Engineer: The target is a bacterial polymer-forming cytoskeletal protein, with this sequence: MAYMAPNAAANKEEKADTVFAADLEVQGTIKFTGSLMIEGVFNGEILSEGLLIVGPEAKVTATIRTKNLISKGEIQGDVFAGEQVVLEKTAVHNGNITSPGIVIERGSTFNGSCSMKRDASVGPQGN

The starting minibinder is: LKKLVEKAFEKFLEKFKKKVKNEKGIKGKLIYDEKTDDAEITIESDNFTLDIPGEVVFKDNTLYLKSRDENGKPNPFKIPVEVEEDN

Structure prediction before any mutation:
Amino acid sequence: MAYMAPNAAANKEEKADTVFAADLEVQGTIKFTGSLMIEGVFNGEILSEGLLIVGPEAKVTATIRTKNLISKGEIQGDVFAGEQVVLEKTAVHNGNITSPGIVIERGSTFNGSCSMKRDASVGPQGN
Amino acid sequence: LKKLVEKAFEKFLEKFKKKVKNEKGIKGKLIYDEKTDDAEITIESDNFTLDIPGEVVFKDNTLYLKSRDENGKPNPFKIPVEVEEDN
């Protein structure tokens, strides 16, 4: 099965509801509900129940709480995801990841600890 | 100085709007305290809210809006704007 697509969950990578362009640099606390793609520099805190996409040129220094994360770029900080984190081949992640699902693709760099918690809705037998 | 800060915020907001794609309804608000130089910027759309707490610093003929970190210290991030002569 070497020919199966490795992660179908990442199929919305370039069609985020909001895109912060590569030349945008901001610091602060951001909340969003749908999807957000960051191509530039962000420092601070990110809070969502949606999808965060970190582009290949992006540099994010933040505590990230989201439902899903797809990283192609640089993240420094801790991630708490409700569903899944995907570190694609160009990603560099420094910090801890807590998520029920974690995918680290070949070629990515991860420096930190992983804690894979099941969604509280599934209980002890899994879903 | 208040007028300069307001002009700098308007220029920042214009630049910010140009650098955000797929959004049409971006609104911004600045609350500036002249006594403390504290500044709070809130930028909102239907999808997101961005809160930028910080302070105003004037250095090298440039007005900066510096964000604060979680410990109340200004972050090193700067939002440089050009300072023009007063109208």

Analyst: Every structure and effect discussed here is predicted, and none rests on a binding measurement.

Engineer: The first mutant changes binder Asn22 to Asp and Asn47 to His. On the target, Asn22 hydrogen-bonds to the Ala16 backbone, and Asn47 to Thr18 and the backbone from Thr33 to Ser35. What happens?

Analyst: The prediction is level, so the start remains the parent sequence. Asp22 bonds to target Thr18 instead. His47 keeps only the backbone pairing with target Thr33, but rests against target Asp17. The gains may offset the losses.

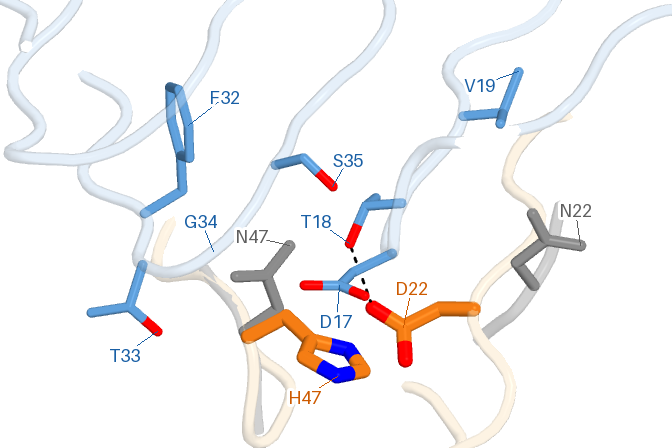
Asn47 to His and Asn22 to Asp, with old side chains gray, new ones orange, and target residues, including Asp17, Thr18 and Thr33, blue. Only one of the repeated predictions is pictured each time, with dashes for its possible hydrogen bonds; the text counts only contacts that most of the models share.

Engineer: What about Lys21 to Tyr, Phe48 to Leu and Phe77 to Gln? On the target, Lys21 pairs with Val19, Phe48 nestles among Thr18, Phe20, Ile30 and Phe32, and Phe77 covers Glu25 to Gln27.

Analyst: That comes out behind in the prediction. Tyr21 and Leu48 preserve their predecessors' contacts, but Gln77 only grazes the target, and binder Asn47 loses hydrogen bonds. Losing aromatic packing may matter, though no mutation is isolated.

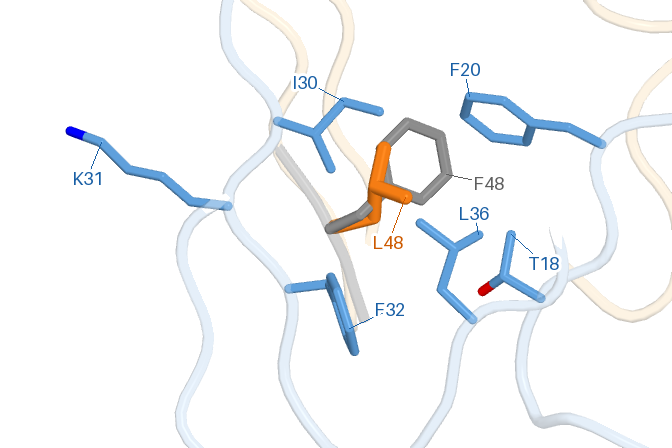
Phe48 to Leu among target Phe20, Ile30, Phe32 and Leu36.

Engineer: Next are Phe16 to Leu and Asp51 to Ser. Phe16 reaches from the helix to target Phe20, Leu24 and Val26, while Asp51 pairs its backbone with target Thr29.

Analyst: The predicted effect is neutral. Leu16 reaches only target Leu24, suggesting that the full ring is dispensable. Ser51 keeps the pairing, which uses no side-chain atoms.

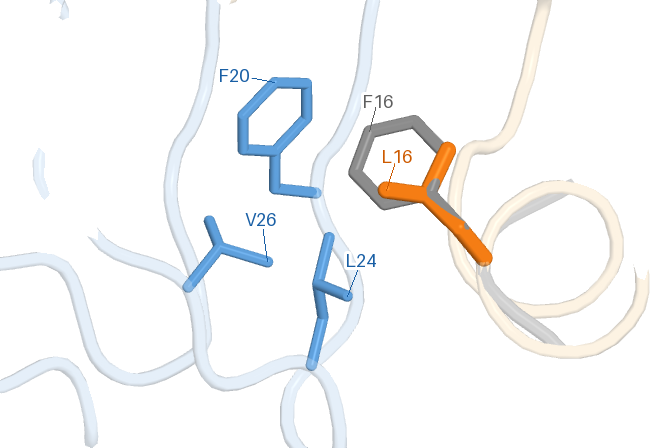
Phe16 to Leu beside target Phe20, Leu24 and Val26.

Engineer: And Asp51 to Ile, Pro53 to Ser and Thr62 to Ile? Of these strand residues, only Asp51 steadily touches the target, at Thr29.

Analyst: The predicted effect is positive, and this becomes the parent sequence. Ile51 keeps the backbone bond, and the others still make no lasting contact, so contacts don't explain the gain. Isoleucine suits strands and proline disrupts them, so the binder's sheet may be steadier.

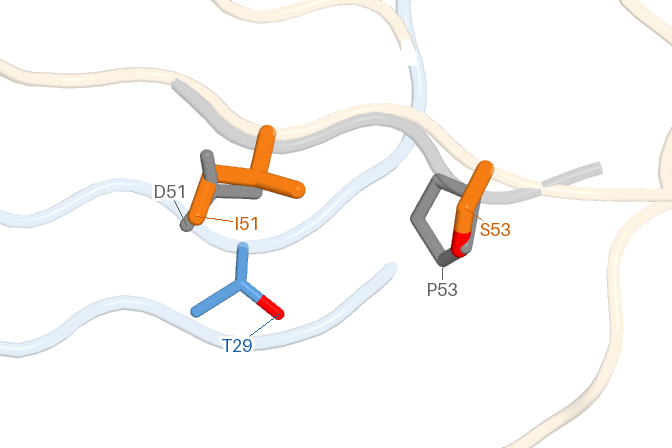
Asp51 to Ile and Pro53 to Ser, with target Thr29.

Engineer: Now take Asn47 to Ile, Leu50 to Asn and Phe77 to Tyr. Asn47 bonds to the target's Thr33 loop, Leu50 sits against target Gly28, Ile30 and Phe42, and Phe77 brushes target Gln27.

Analyst: These are expected to hurt badly, and the binder cannot be placed reliably. Plausibly, Ile47 forfeits side-chain hydrogen bonds while Asn50 brings a polar amide to a greasy patch.

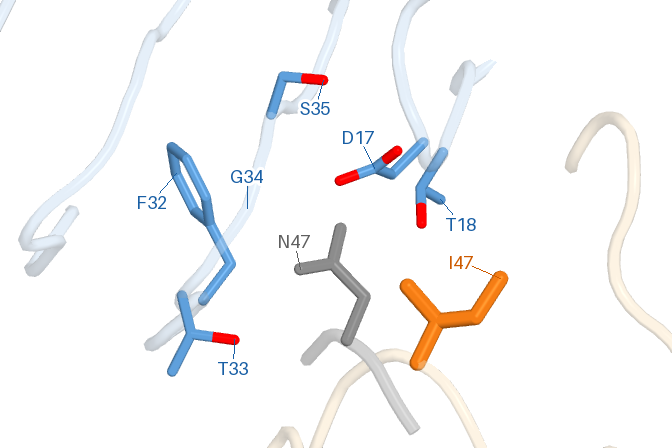
Asn47 to Ile, overlaid on the parent's pose near target Thr18, Thr33, Gly34 and Ser35.

Engineer: How do Leu50 to Ile and Ile51 to Tyr fare? Leu50 meets that same patch, and Ile51 pairs with target Thr29.

Analyst: Their predicted effect is negative. Tyr51 keeps the pairing, but Ile50 trades target Gly28 and Phe42 for Phe20 and Val26, and binder Asn47 loses hydrogen bonds. Isoleucine branches nearer the backbone and may seat the strand differently, though Tyr51 could contribute.

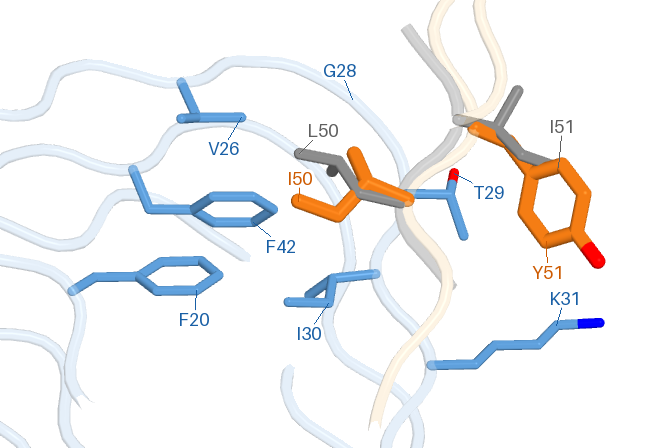
Leu50 to Ile and Ile51 to Tyr, with target Phe20, Val26, Thr29, Ile30 and Phe42.

Engineer: Consider Leu50 to Pro with Glu70 to Gln. Leu50 lies against target Ile30 and its neighbors, and loop residue Glu70 is near the like-charged target Glu45.

Analyst: This mutant comes out far behind in the prediction, with no trustworthy placement. Proline lacks a backbone NH and probably distorts the pairing strand, outweighing any relief of repulsion.

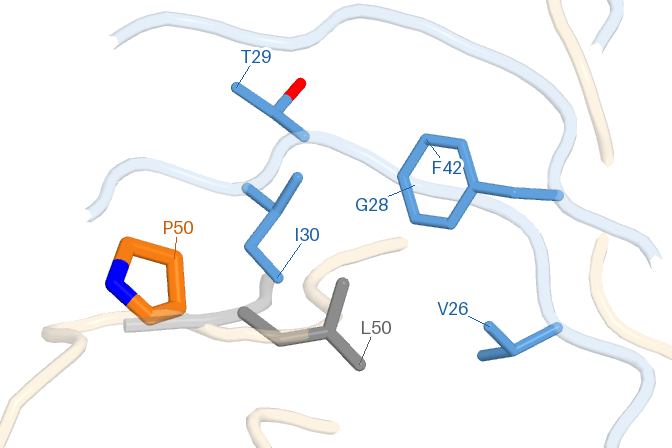
Leu50 to Pro, overlaid on the parent's pose near target Gly28, Ile30 and Phe42.

Engineer: What of Lys19 to His and Thr49 to Trp? Lys19, in the helix, bonds to the backbone of target Ala21 and Asp23 and touches target Leu24. Thr49 pairs with target Lys31.

Analyst: Together they are expected to hurt. The backbone pairings survive and His19 still bonds to target Asp23, though binder Asn47 loses a bond to target Thr33. These small shifts offer no clear explanation.

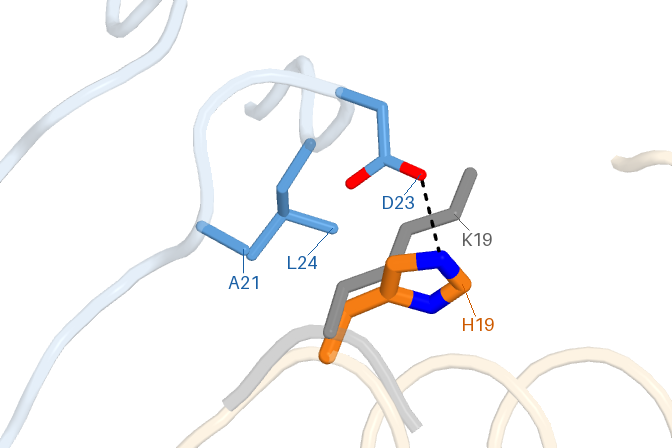
Lys19 to His beside target Ala21, Asp23 and Leu24.

Engineer: Then Ile51 to Leu, opposite target Thr29, and Glu70 to Asn, near target Glu45?

Analyst: The prediction hardly moves. Leu51 keeps the backbone bond, and Asn70 has no stable contact. The repulsion it removes seems to matter little.

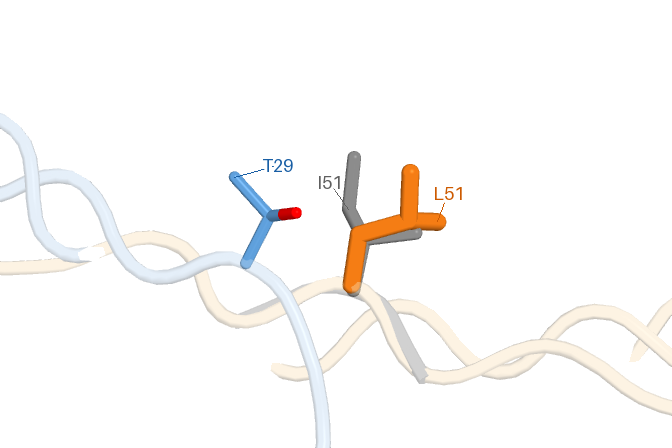
Ile51 to Leu opposite target Thr29.

Engineer: Another mutant has Phe48 to Tyr, Ile51 to Thr and Ser67 to Phe. Phe48 occupies the patch around target Phe20 and Phe32, Ile51 pairs with target Thr29, and Ser67 hydrogen-bonds to target Gln27.

Analyst: It falls behind in the prediction. Tyr48 and Thr51 keep the same partners, while Phe67 replaces the hydrogen bond with packing against target Gln27 and Gly28. That lost bond, or a hydroxyl in the hydrophobic patch, could be responsible.

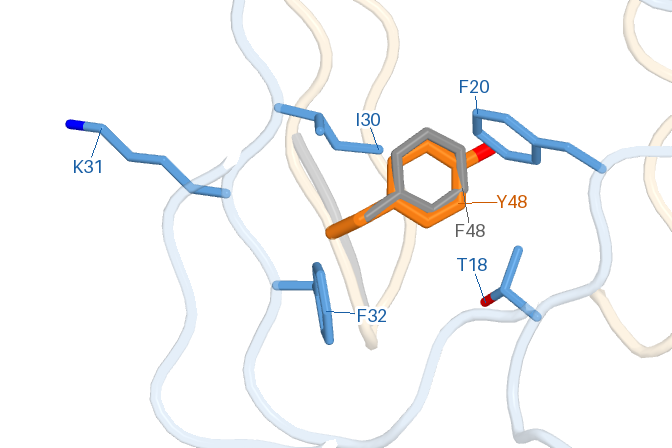
Phe48 to Tyr among target Thr18, Phe20, Ile30 and Phe32.

Engineer: What about Leu1 to Met and Gly25 to Lys? Both are loop residues without a regular target partner.

Analyst: They come out ahead in the prediction and join the parent sequence. Neither new residue steadily touches the target, so the contacts leave this unexplained.

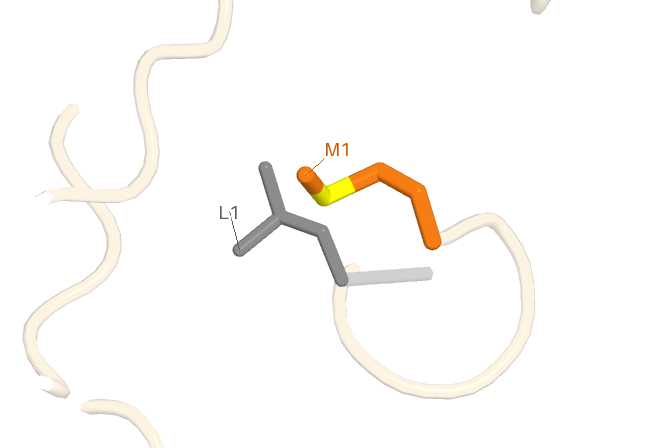
Leu1 to Met, with no target residue close enough to show.

Engineer: And Lys15 to Arg with Asn75 to Thr? Lys15, in the helix, has no lasting contact, and Asn75 skims target Gln27.

Analyst: No real change is predicted. Neither replacement holds a target contact, suggesting that the light touch at 75 contributes little.

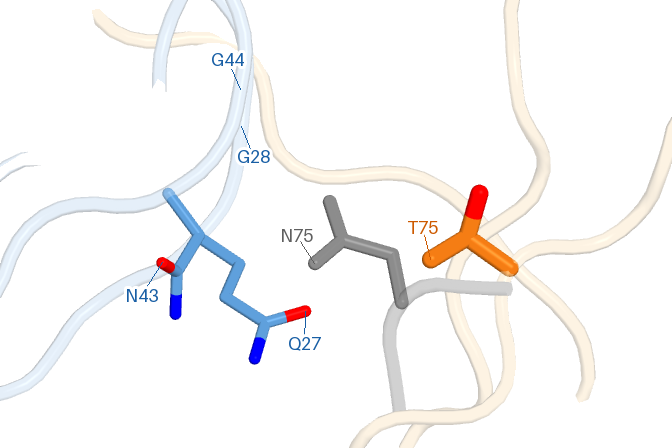
Asn75 to Thr, with target Gln27, Gly28 and Asn43.

Engineer: Next come Asp37 to Asn, Glu70 to Lys and Phe77 to Met. In this parent, only Phe77 among them engages the target, at Gln27.

Analyst: The prediction is a tie. Met77 also lies against target Gln27, so a flexible nonpolar chain apparently can replace the ring. The charge changes create no steady contacts.

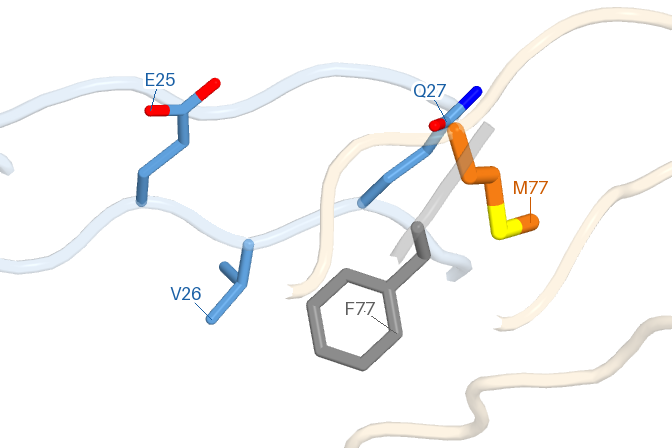
Phe77 to Met beside target Glu25, Val26 and Gln27.

Engineer: How about Phe48 to Val, Leu50 to Ile and Ser67 to Thr? Phe48 and Leu50 share target Ile30, and Ser67 now only just reaches target Gln27.

Analyst: The predicted effect is negative. On the target, Val48 loses Phe20 and Ile30, and Ile50 gains Phe20 but loses Gly28 and Phe42. Thr67 bonds to target Gln27, which apparently cannot make up for thinner hydrophobic packing.

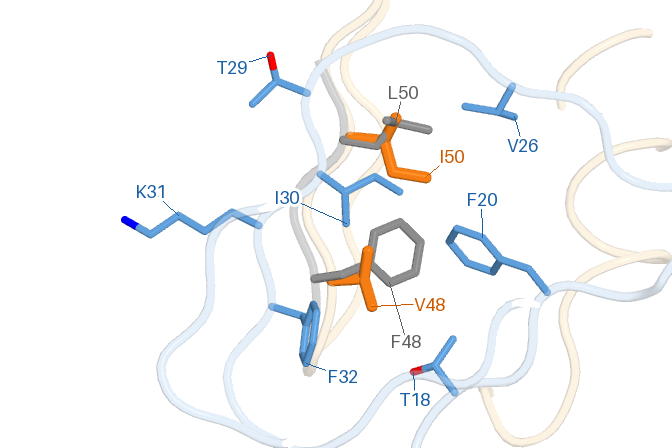
Phe48 to Val and Leu50 to Ile against target Phe20, Ile30 and Phe32.

Engineer: Take Lys21 to Phe, Glu23 to Leu and Leu50 to Ile. Lys21 pairs with target Val19, Glu23 hydrogen-bonds to target Thr18, and Leu50 meets target Gly28, Ile30 and Phe42.

Analyst: Here the predicted effect is strongly negative. Phe21 loses the pairing, Leu23 scarcely reaches the target, and Ile50 again shifts toward target Phe20. Binder Lys19 and Asn47 also lose hydrogen bonds. The other Ile50 mutants suffer less, so releasing this polar loop probably adds to the damage.

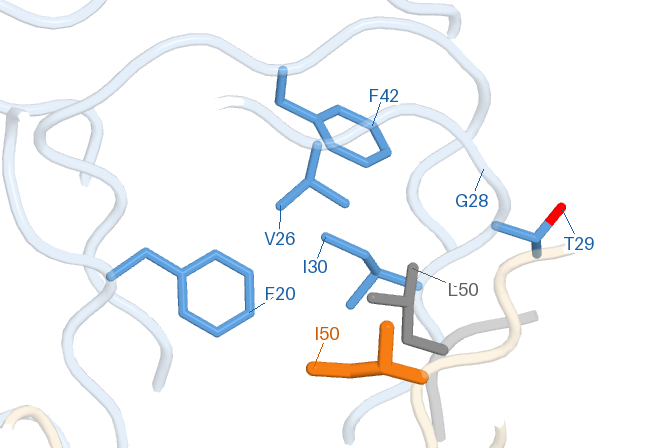
Leu50 to Ile, with target Phe20, Gly28, Ile30 and Phe42.

Engineer: What if Asn75 to Thr is combined with Phe77 to Met? Both old residues meet target Gln27, Asn75 only faintly.

Analyst: They draw level in the prediction. Met77 keeps the contact and Thr75 now hydrogen-bonds to target Gln27, perhaps merely replacing bonds to water.

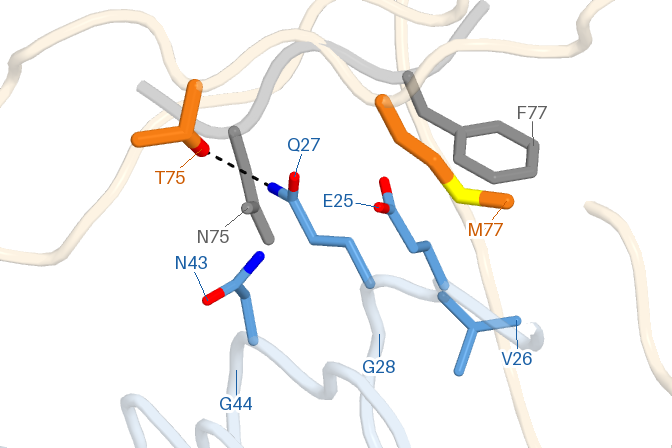
Phe77 to Met and Asn75 to Thr near target Val26, Gln27 and Asn43.

Engineer: And Lys15 to Arg with Pro74 to Ile? Neither the helix lysine nor the loop proline has a persistent target contact.

Analyst: Little difference is expected. The replacements have none either, which may be why they are tolerated.

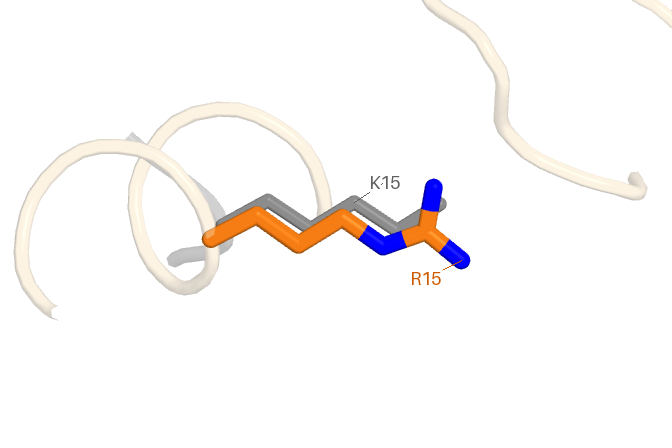
Lys15 to Arg, with no target residue near enough to draw.

Engineer: What about Glu70 to Lys and Phe77 to Met? Glu70 has no steady partner, and Phe77 leans on target Gln27.

Analyst: The predicted effect is neutral. Lys70 stays free and Met77 settles on target Val26 instead, suggesting an accommodating edge of the interface.

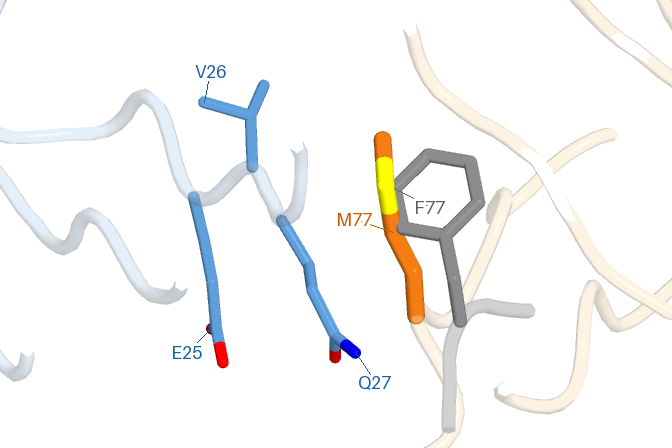
Phe77 to Met alongside target Glu25, Val26 and Gln27.

Engineer: Which design is best overall?

Analyst: The one carrying Asp51 to Ile, Pro53 to Ser and Thr62 to Ile, plus Leu1 to Met and Gly25 to Lys. It comes out ahead of the start in the prediction, with a confidently modelled interface: MKKLVEKAFEKFLEKFKKKVKNEKKIKGKLIYDEKTDDAEITIESDNFTLIISGEVVFKDNILYLKSRDENGKPNPFKIPVEVEEDN

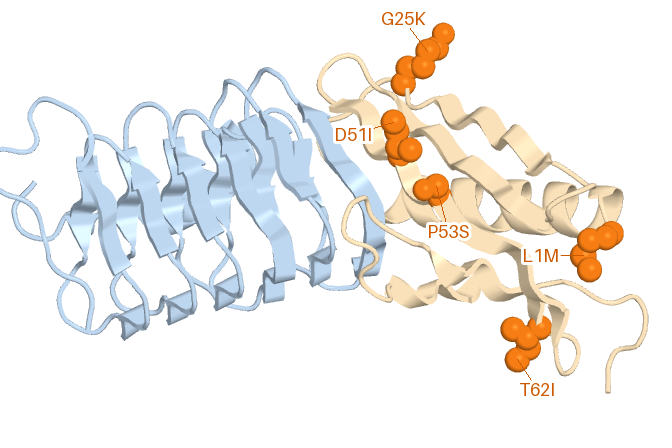
The final complex, with the target pale blue, the binder pale orange and side chains that differ from the start as orange spheres.

Engineer: So what does this target want from a binder?

Analyst: The predictions favor a binder strand whose positions 49 and 51 pair with the backbone of target Lys31 and Thr29, while Phe48 and Leu50 cover the hydrophobic surface of target Phe20, Ile30, Phe32 and Phe42. Position 51 keeps its pairing with varied side chains, and Ile and Leu fare similarly. They also favor keeping polar Lys19, Lys21 and Glu23 along the target stretch from Thr18 to Leu24, and a hydrogen-bonding residue such as Asn47 at the target's Thr33 loop. Binder position 16 appears to accept Phe or Leu, and 77 Phe or Met.

They disfavor Pro, Asn or Ile at 50, smaller or hydroxyl-bearing replacements for Phe48, and hydrophobic residues at 21 and 23 together. Each of these warnings comes from combined mutations, so the blame on any single residue remains an inference.